# Designing a minibinder for a Planctomycetota cytochrome c

Target, cytochrome c from Planctomycetota: MKKRFMLICLFTLAAGAISYPYTWNIGTTLSNNIESYHKEKPSPTRELMRMISSHMSKIFDAIMAGDHNTVSKESNAVAETSKSIMRNFFPEDGKIGEWFKETGKDPNNPEEVTTVKKDFEQYSKSIVDAAMNIAENVKKQNIVETYKNFDTMLKNACFACHETARPKWPEWPEWMQITGG

Starting binder: MIDARDIARRLLMKLFDPDGPPYRVYRLYLLKRMVARQNPGGEEFGKLIAELYERREELDDEEFDEILEPIIDHLEEVFRDSPNLREIFIAMAE

A model of the two together, with the target as the first chain:
């Protein structure tokens, strides 16, 4: 009697954390979390991409300055930060954000979610590997080759993923518009 | 031998192409950042690029080249001081 009551209280206190995962399928959990996420403020995925972009800009500036130590430091920071891609885009609680709709896939279809997740795992690994490779090549003091590796990472890892997840590119940044007319 | 004028025209024509690959916008952003960090006149260089972009459909070749001339002069100085940057600019233009 008390054992049954305590189990019920644990269920209610845990709010579907402990017992409900064993009885739910992943599609139901993802569906509920996606709807909750639609009501939320700006996503952690945008913040993660902003951090990666900041590190990428610092790599570029360091390449142009011939600052090999900063290239290595910031390239390692890209690799480390990019290890958080999967956790931010596919959180363990199943709350996938609004970004998923831009893939054109059905967030309520577990097979389609799994396919997109597999692609993200591949791109995330490609970013980490490319960033670590940049850090090693800078030690050879071949700054032109370092730039070429940086450009290859942009094309084949960074923007390749964006073409899958966000096929429309944003308009020109405001600072690219004519402002001295 | 490709001179600074050829490099500048190739780079800008590729970066201004609205049908170009999406990463071209980020390359143009990086180019502007590079110039701003390497030279006190880098902000003015960014303004000249923005003017060329805005007026690209109204400018004839001679007018375009007149606005481009300060960019060419700047690039020649950069390439003298940093020969590796010449190779990087060529790679950006491809």
């Amino acid at each position: 009697m008390k054992k049954r009551f305590m189990l019920i209280c644990l269920f209610t206190l845990a709010a579907g954390a402990i017992s409900y995962p064993y009885t739910w399928n992943i599609g139901t959990t993802l569906s509920n979390n996606i709807e909750s996420y639609h009501k939320e403020k700006p996503s952690p995925t945008r913040e993660l991409m902003r951090m990666i972009s900041s590190h990428m800009s610092k790599i570029f500036d360091a390449i142009m300055a011939g600052d090999h130590n900063t290239v290595s430091k910031e390239s390692n920071a890209v690799a480390e930060t990019s290890k958080s891609i999967m956790r931010n885009f596919f959180p363990e609680d199943g709350k996938i954000g609004e970004w998923f709709k831009e893939t054109g896939k059905d967030p309520n279809n577990p097979e389609e979610v799994t396919t997109v997740k597999k692609d993200f795992e591949q791109y995330s690994k490609s970013i980490v590997d490319a960033a670590m490779n940049i850090a090693e090549n800078v030690k050879k003091q071949n700054i032109v080759e370092t730039y070429k590796n940086f450009d290859t990472m942009l094309k084949n890892a960074c923007f390749a993923c964006h073409e899958t997840a966000r096929p429309k590119w944003p308009e020109w940044p405001e600072w690219m518009q004519i402002t001295g007319g | 031998m490709i001179d600074a004028r050829d490099i500048a025209r190739r780079l800008l024509m590729k970066l201004f192409d609205p049908d170009g690959p999406p990463y071209r916008v980020y390359r143009l952003y990086l180019l502007k950042r590079m110039v701003a960090r390497q030279n006190p006149g880098g902000e003015e260089f960014g303004k000249l690029i923005a003017e060329l972009y805005e007026r690209r459909e109204e400018l004839d070749d001679e007018e375009f080249d007149e606005i481009l001339e300060p960019i060419i002069d700047h690039l020649e100085e950069v390439f003298r001081d940093s020969p590796n940057l010449r190779e990087i600019f060529i790679a950006m233009a491809e």

All structures and binding effects here are predicted; none has been measured.

## Trial 1: R33M/N84F

R33M/N84F is expected to reduce affinity relative to the starting design. Methionine cannot replace the salt bridge from binder Arg33 to target Asp61, and phenylalanine adds bulk where Asn84 meets target Ile143 and Val144. The variant cannot be placed reliably, and either swap could be responsible.

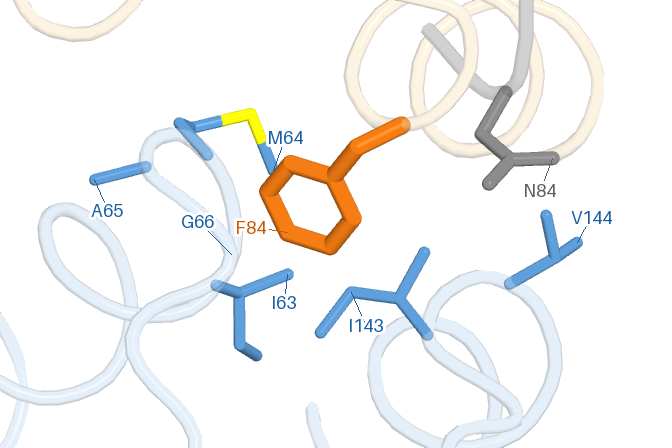
N84F overlaid on the earlier pose near target Met64, Ile143 and Val144, with the old side chain gray, the new one orange and target residues blue. Only one of the repeated predictions is pictured each time, with dashes for its possible hydrogen bonds; the description keeps to bonds found in a majority of the models.

## Trial 2: E87I/M92F

E87I/M92F is far inferior by the score. In the starting binder, Glu87 rests against target Val144 and Met92 against target Tyr147. A rigid ring may fit less easily than flexible methionine, but no dependable pose emerges to confirm this.

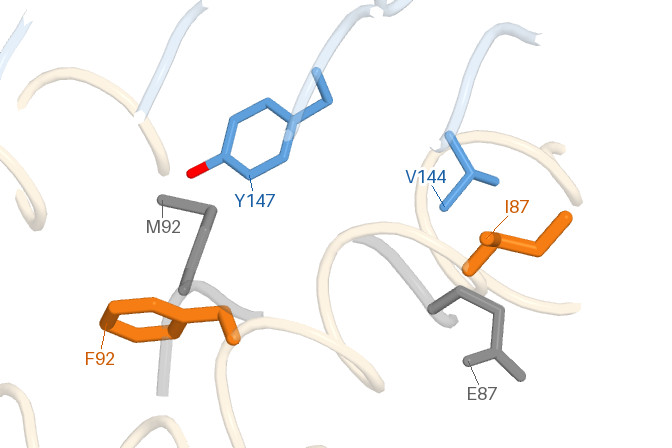
E87I/M92F overlaid on the earlier pose, with target Val144 and Tyr147.

## Trial 3: R27N/L30I

R27N/L30I is expected to reduce affinity sharply. Short, neutral asparagine gives up binder Arg27's salt bridge to target Asp151. Isoleucine branches closer to the backbone than Leu30, which may spoil the fit against target Phe60 and Phe150. Both explanations are tentative, since the pose is uncertain.

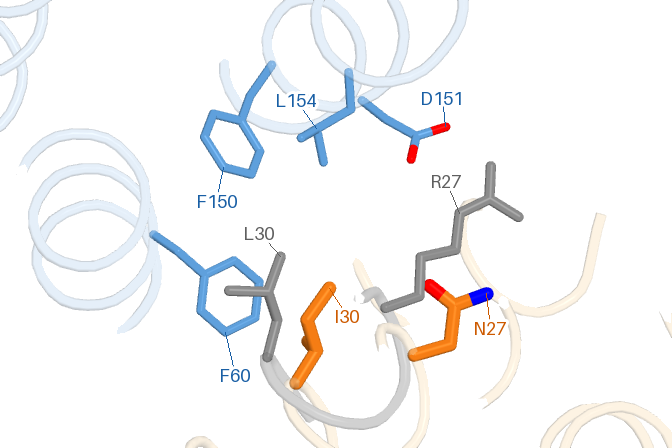
R27N/L30I overlaid on the earlier pose, with target Phe60, Phe150, Asp151 and Leu154.

## Trial 4: K32T/R33I

By the score, K32T/R33I is inferior. Binder Lys32 only grazes target Met176, whereas replacing Arg33 again removes a charge partner for target Asp61. That makes position 33 the likelier cause, although the variant's placement is unresolved.

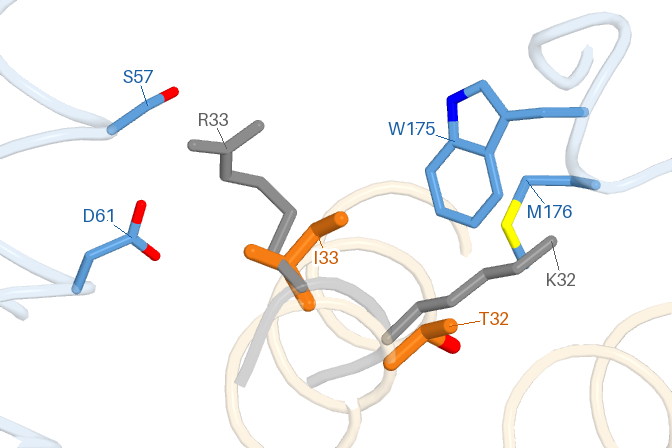
K32T/R33I overlaid on the earlier pose, with target Ser57, Asp61, Trp175 and Met176.

## Trial 5: R33H/R55V

R33H/R55V is expected to reduce affinity. Binder His33 meets target Phe60 and hydrogen-bonds to Asp61, but this largely neutral side chain may be a poor substitute for a salt bridge. Binder Val55 brushes target Leu7, where Arg55 had no steady partner. The binder also shifts, pulling its Leu28 off target Trp172 and Met176.

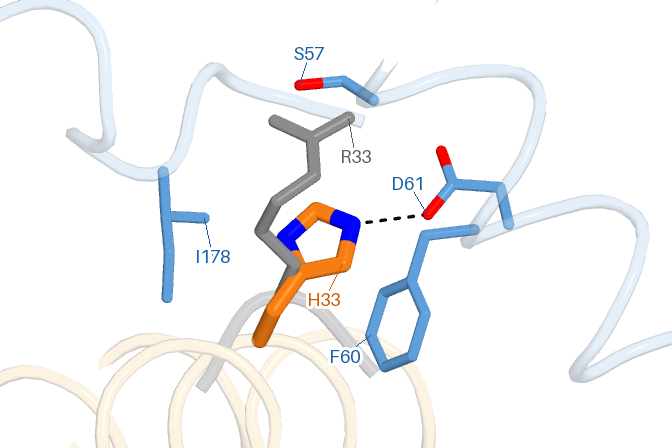
R33H near target Phe60 and Asp61, with the old binder overlaid on the new pose.

## Trial 6: K32Y/E87I

K32Y/E87I is level with the starting design by the score. Binder Tyr32 lies against target Trp172 and Met176, and Ile87 keeps the contact with target Val144. The pose shifts, bringing binder Arg27 near target Lys155, where repulsion may offset the added packing. Since E87I is tolerated here, M92F becomes the stronger suspect in trial 2.

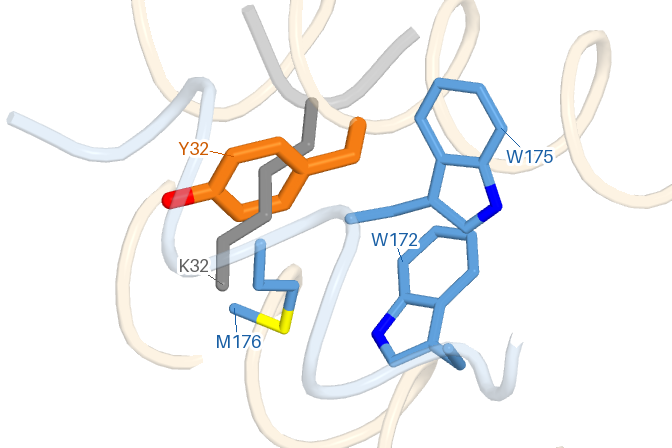
K32Y with target Trp172, Trp175 and Met176.

## Trial 7: R24L/Y53P

R24L/Y53P is expected to leave affinity about unchanged. Binder Tyr53's hydrogen bond and packing with target Trp172 disappear, as does Arg24's faint touch on that ring. Although proline usually disturbs helices, the shifted complex fares no worse, suggesting these contacts are dispensable here.

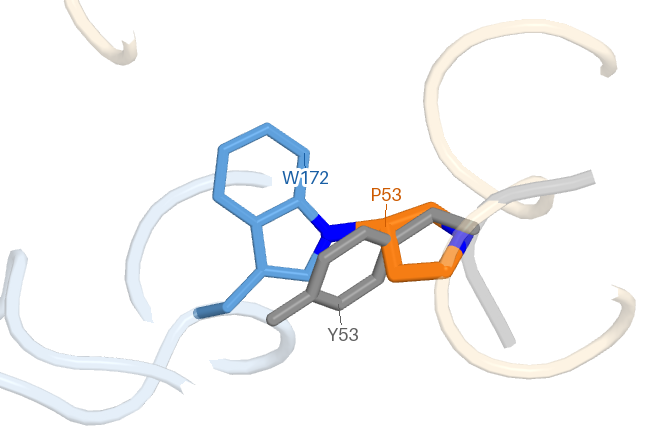
Y53P near target Trp172, with the old binder overlaid on the new pose.

## Trial 8: K32G/E54L

The score rates K32G/E54L about even with the starting design. Binder Leu54 reaches target Trp172, which Glu54 did not, while Gly32 only skims target Ile178. As the pose moves, binder Leu28, Met34 and Asn84 each lose a contact, so gains and losses may cancel.

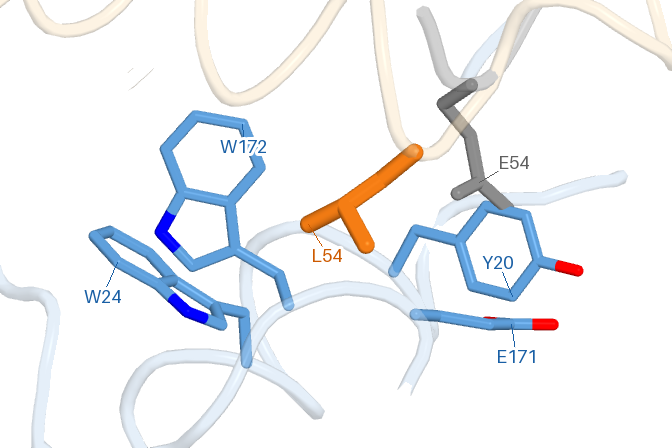
E54L near target Glu171 and Trp172, with the old binder overlaid on the new pose.

## Trial 9: P22V/M34I

P22V/M34I is inferior by the score. Both binder positions keep their partners: target Trp169 for Val22, and target Phe60 and Met64 for Ile34. The shifted pose gains some packing elsewhere while separating binder Leu28 from target Met176, so the contacts do not explain the decline.

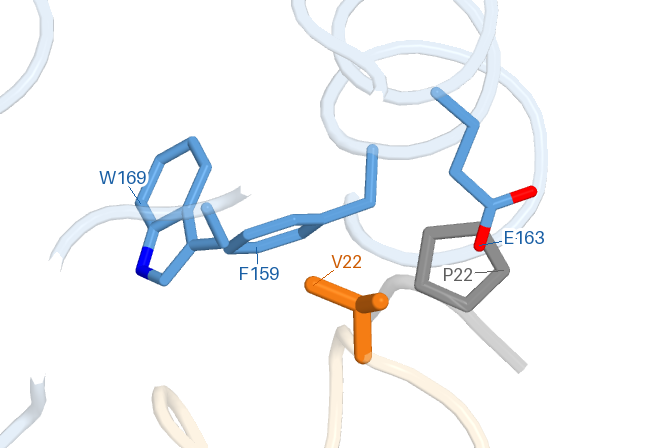
P22V near target Phe159 and Trp169, with the old binder overlaid on the new pose.

## Trial 10: V25A/R27K

V25A/R27K is expected to enhance affinity and becomes the current lead. Binder Ala25 sits against target Trp169, whereas Val25 had no steady contact. Binder Lys27 preserves the salt bridge to target Asp151, adds a hydrogen bond to Tyr147 and lies along Leu154. The smaller side chains may let their helix settle closer, and binder Leu30 now reaches target Ser57. Neither swap can be credited alone.

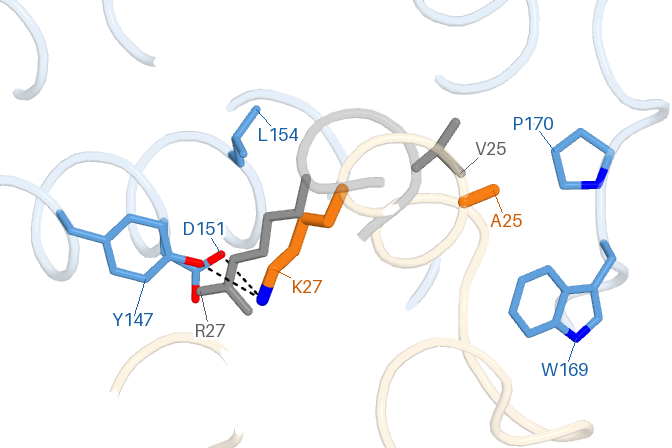
V25A/R27K near target Tyr147, Asp151, Leu154 and Trp169, with the old binder overlaid on the new pose.

## Trial 11: K32L/A50H

Little change in affinity is expected from K32L/A50H, so the current lead stays. There, binder Lys32 hydrogen-bonds to the backbone of target Met176; leucine instead contacts target Ile178. Binder His50 trades alanine's packing on target Trp172 for a light touch on Pro173. Binder Arg33 loses its salt bridge, perhaps compensated by new packing from binder Pro22, Leu31 and Met34.

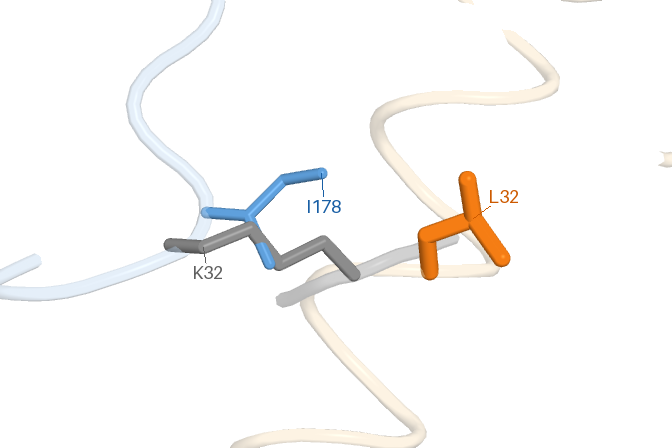
K32L near target Ile178, with the old binder overlaid on the new pose.

## Trial 12: E87Y/M92V

E87Y/M92V is inferior to the current lead by the score. Binder Tyr87, like glutamate, hardly engages target Val144, and Val92 still meets target Phe60 and Tyr147. The binder nevertheless adopts a different pose. Methionine's reach and flexibility may suit these rings better than either valine or phenylalanine.

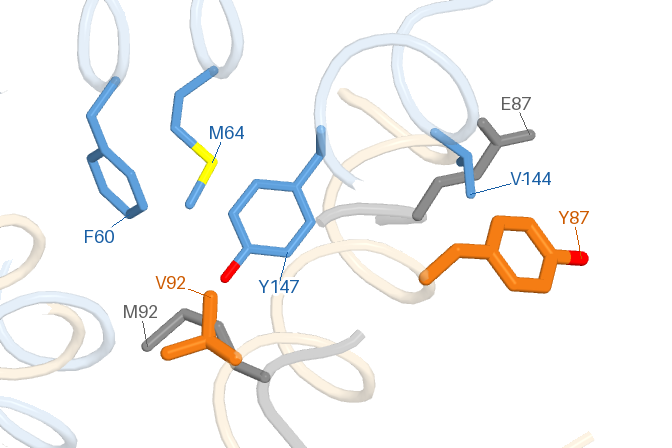
E87Y/M92V near target Phe60, Met64, Val144 and Tyr147, with the old binder overlaid on the new pose.

## Trial 13: L31E/A91V

A large reduction in affinity is expected for L31E/A91V, which yields no trustworthy pose. Glutamate introduces charge where binder Leu31 grazes target Phe60. Valine, less comfortable in helices, replaces binder Ala91 against target Tyr147. Either could be costly.

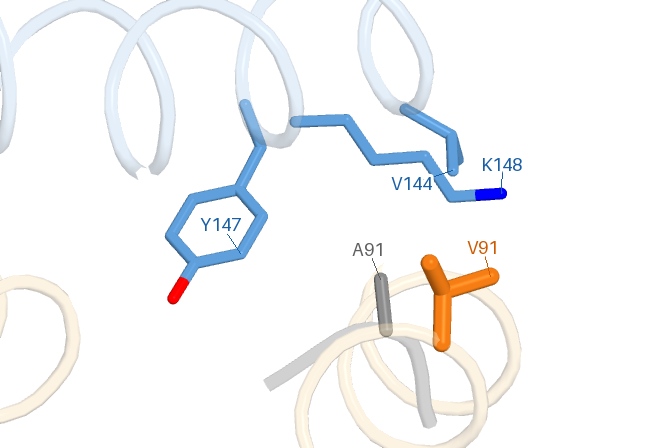
A91V overlaid on the earlier pose, with target Val144, Tyr147 and Lys148.

## Trial 14: N84I/A91L

N84I/A91L is far superior by the score and takes over as the current lead. Binder Leu91 keeps alanine's contact with target Tyr147 and extends to Lys148; leucine offers more reach than valine and suits a helix better. Binder Ile84 lightly touches target Ile143 and Val144, where asparagine grazed Met64. With the accompanying shift, binder Pro22 gains target Phe159. Added nonpolar packing plausibly explains the gain, though the swaps are not tested separately.

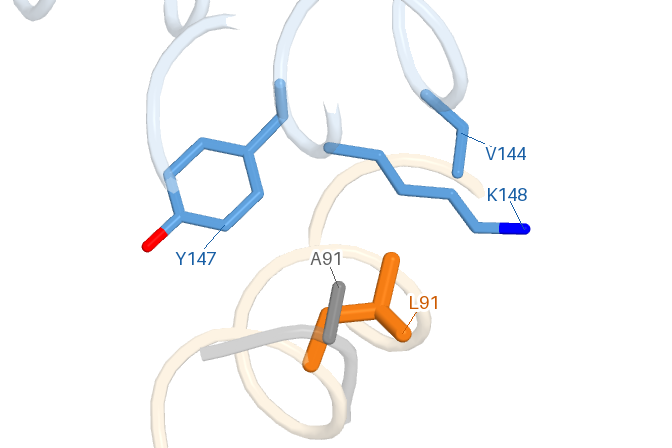
A91L with target Val144, Tyr147 and Lys148.

## Trial 15: K32I/Y53A

K32I/Y53A is expected to reduce affinity. Binder Lys32 loses its hydrogen bond and packing with target Met176, Tyr53 loses target Trp172, and neither replacement finds a partner. Each position tolerated change earlier, so the cost may come from losing both together, or from this lead's different pose.

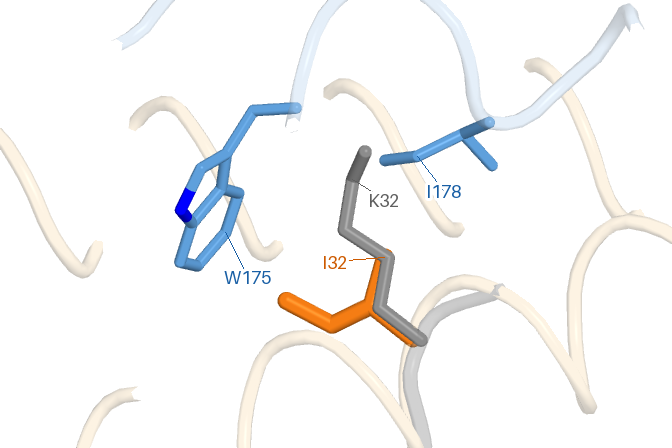
K32I near target Trp175 and Ile178, with the old binder overlaid on the new pose.

## Trial 16: A25V/L31M

By the score, A25V/L31M is far inferior. Binder Val25 presses on target Trp172, where alanine only brushed Trp175, and Met31 loses leucine's slight contact with target Phe60. Binder Tyr26 switches its hydrogen bond from target Ser53 to Ser57, while binder Leu30 and Arg33 leave Ser57. Bulk at 25 may displace the helix, but both trials altering Leu31 also fare badly.

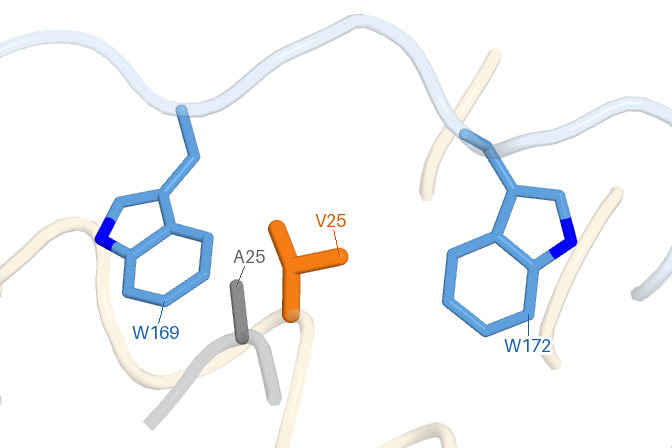
A25V near target Trp169 and Trp172, with the old binder overlaid on the new pose.

## Trial 17: A4L/G46A

A4L/G46A is expected to reduce affinity greatly. Neither binder position steadily contacts the target before or after, so the effect is probably indirect, perhaps through the binder's own helix packing. Again, binder Tyr26 moves from target Ser53 to Ser57, and binder Arg33 loses its packing there.

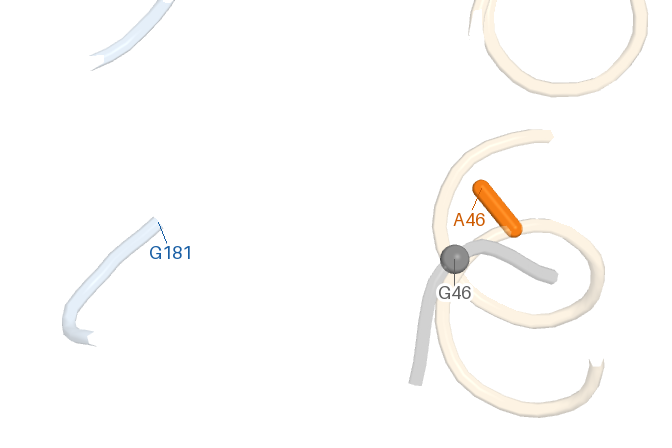
G46A with target Gly181.

## The final design

The best design comes from trial 14 and carries V25A/R27K/N84I/A91L. It is far superior to the start by the score, with a confidently predicted interface.

Final binder: MIDARDIARRLLMKLFDPDGPPYRAYKLYLLKRMVARQNPGGEEFGKLIAELYERREELDDEEFDEILEPIIDHLEEVFRDSPILREIFILMAE

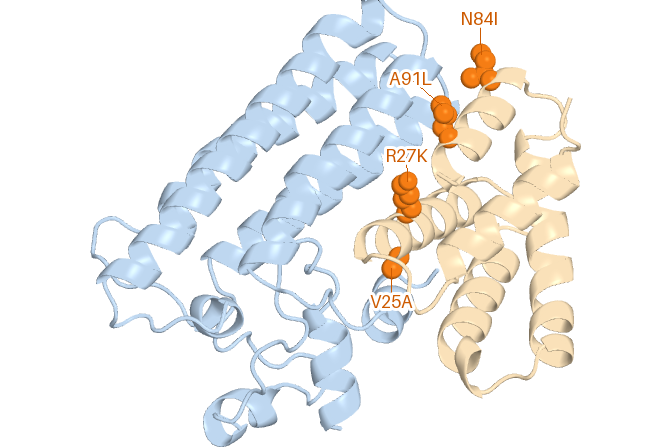
The final complex, with the target pale blue, the binder pale orange and side chains that differ from the start as orange spheres.

## What this target wants

The predictions favor a nonpolar core with positive charges beside it. On the binder's second helix, Leu30 and Met34 cover target Phe60, Phe150 and Met64, while Pro22, Tyr23 and Tyr26 gather around target Phe159. Binder Tyr26 also hydrogen-bonds to target Ser53. Long basic side chains suit the target's acids: binder Lys27 for Asp151, and Arg33 and Arg37 for Asp61.

On the binder's fifth helix, the predictions favor aliphatic side chains such as Ile88, Leu91 and flexible Met92 around target Tyr147, with Ile84 at the edge. Alanine appears preferable to valine at binder position 25. Binder positions 32 and 53 are more forgiving, though stripping both of their contacts looks costly.

Since every swap is paired, the warnings are provisional: avoid neutral replacements at binder positions 27 and 33, changes to Leu31 or Met92, and the assumption that residues outside the interface are free to vary.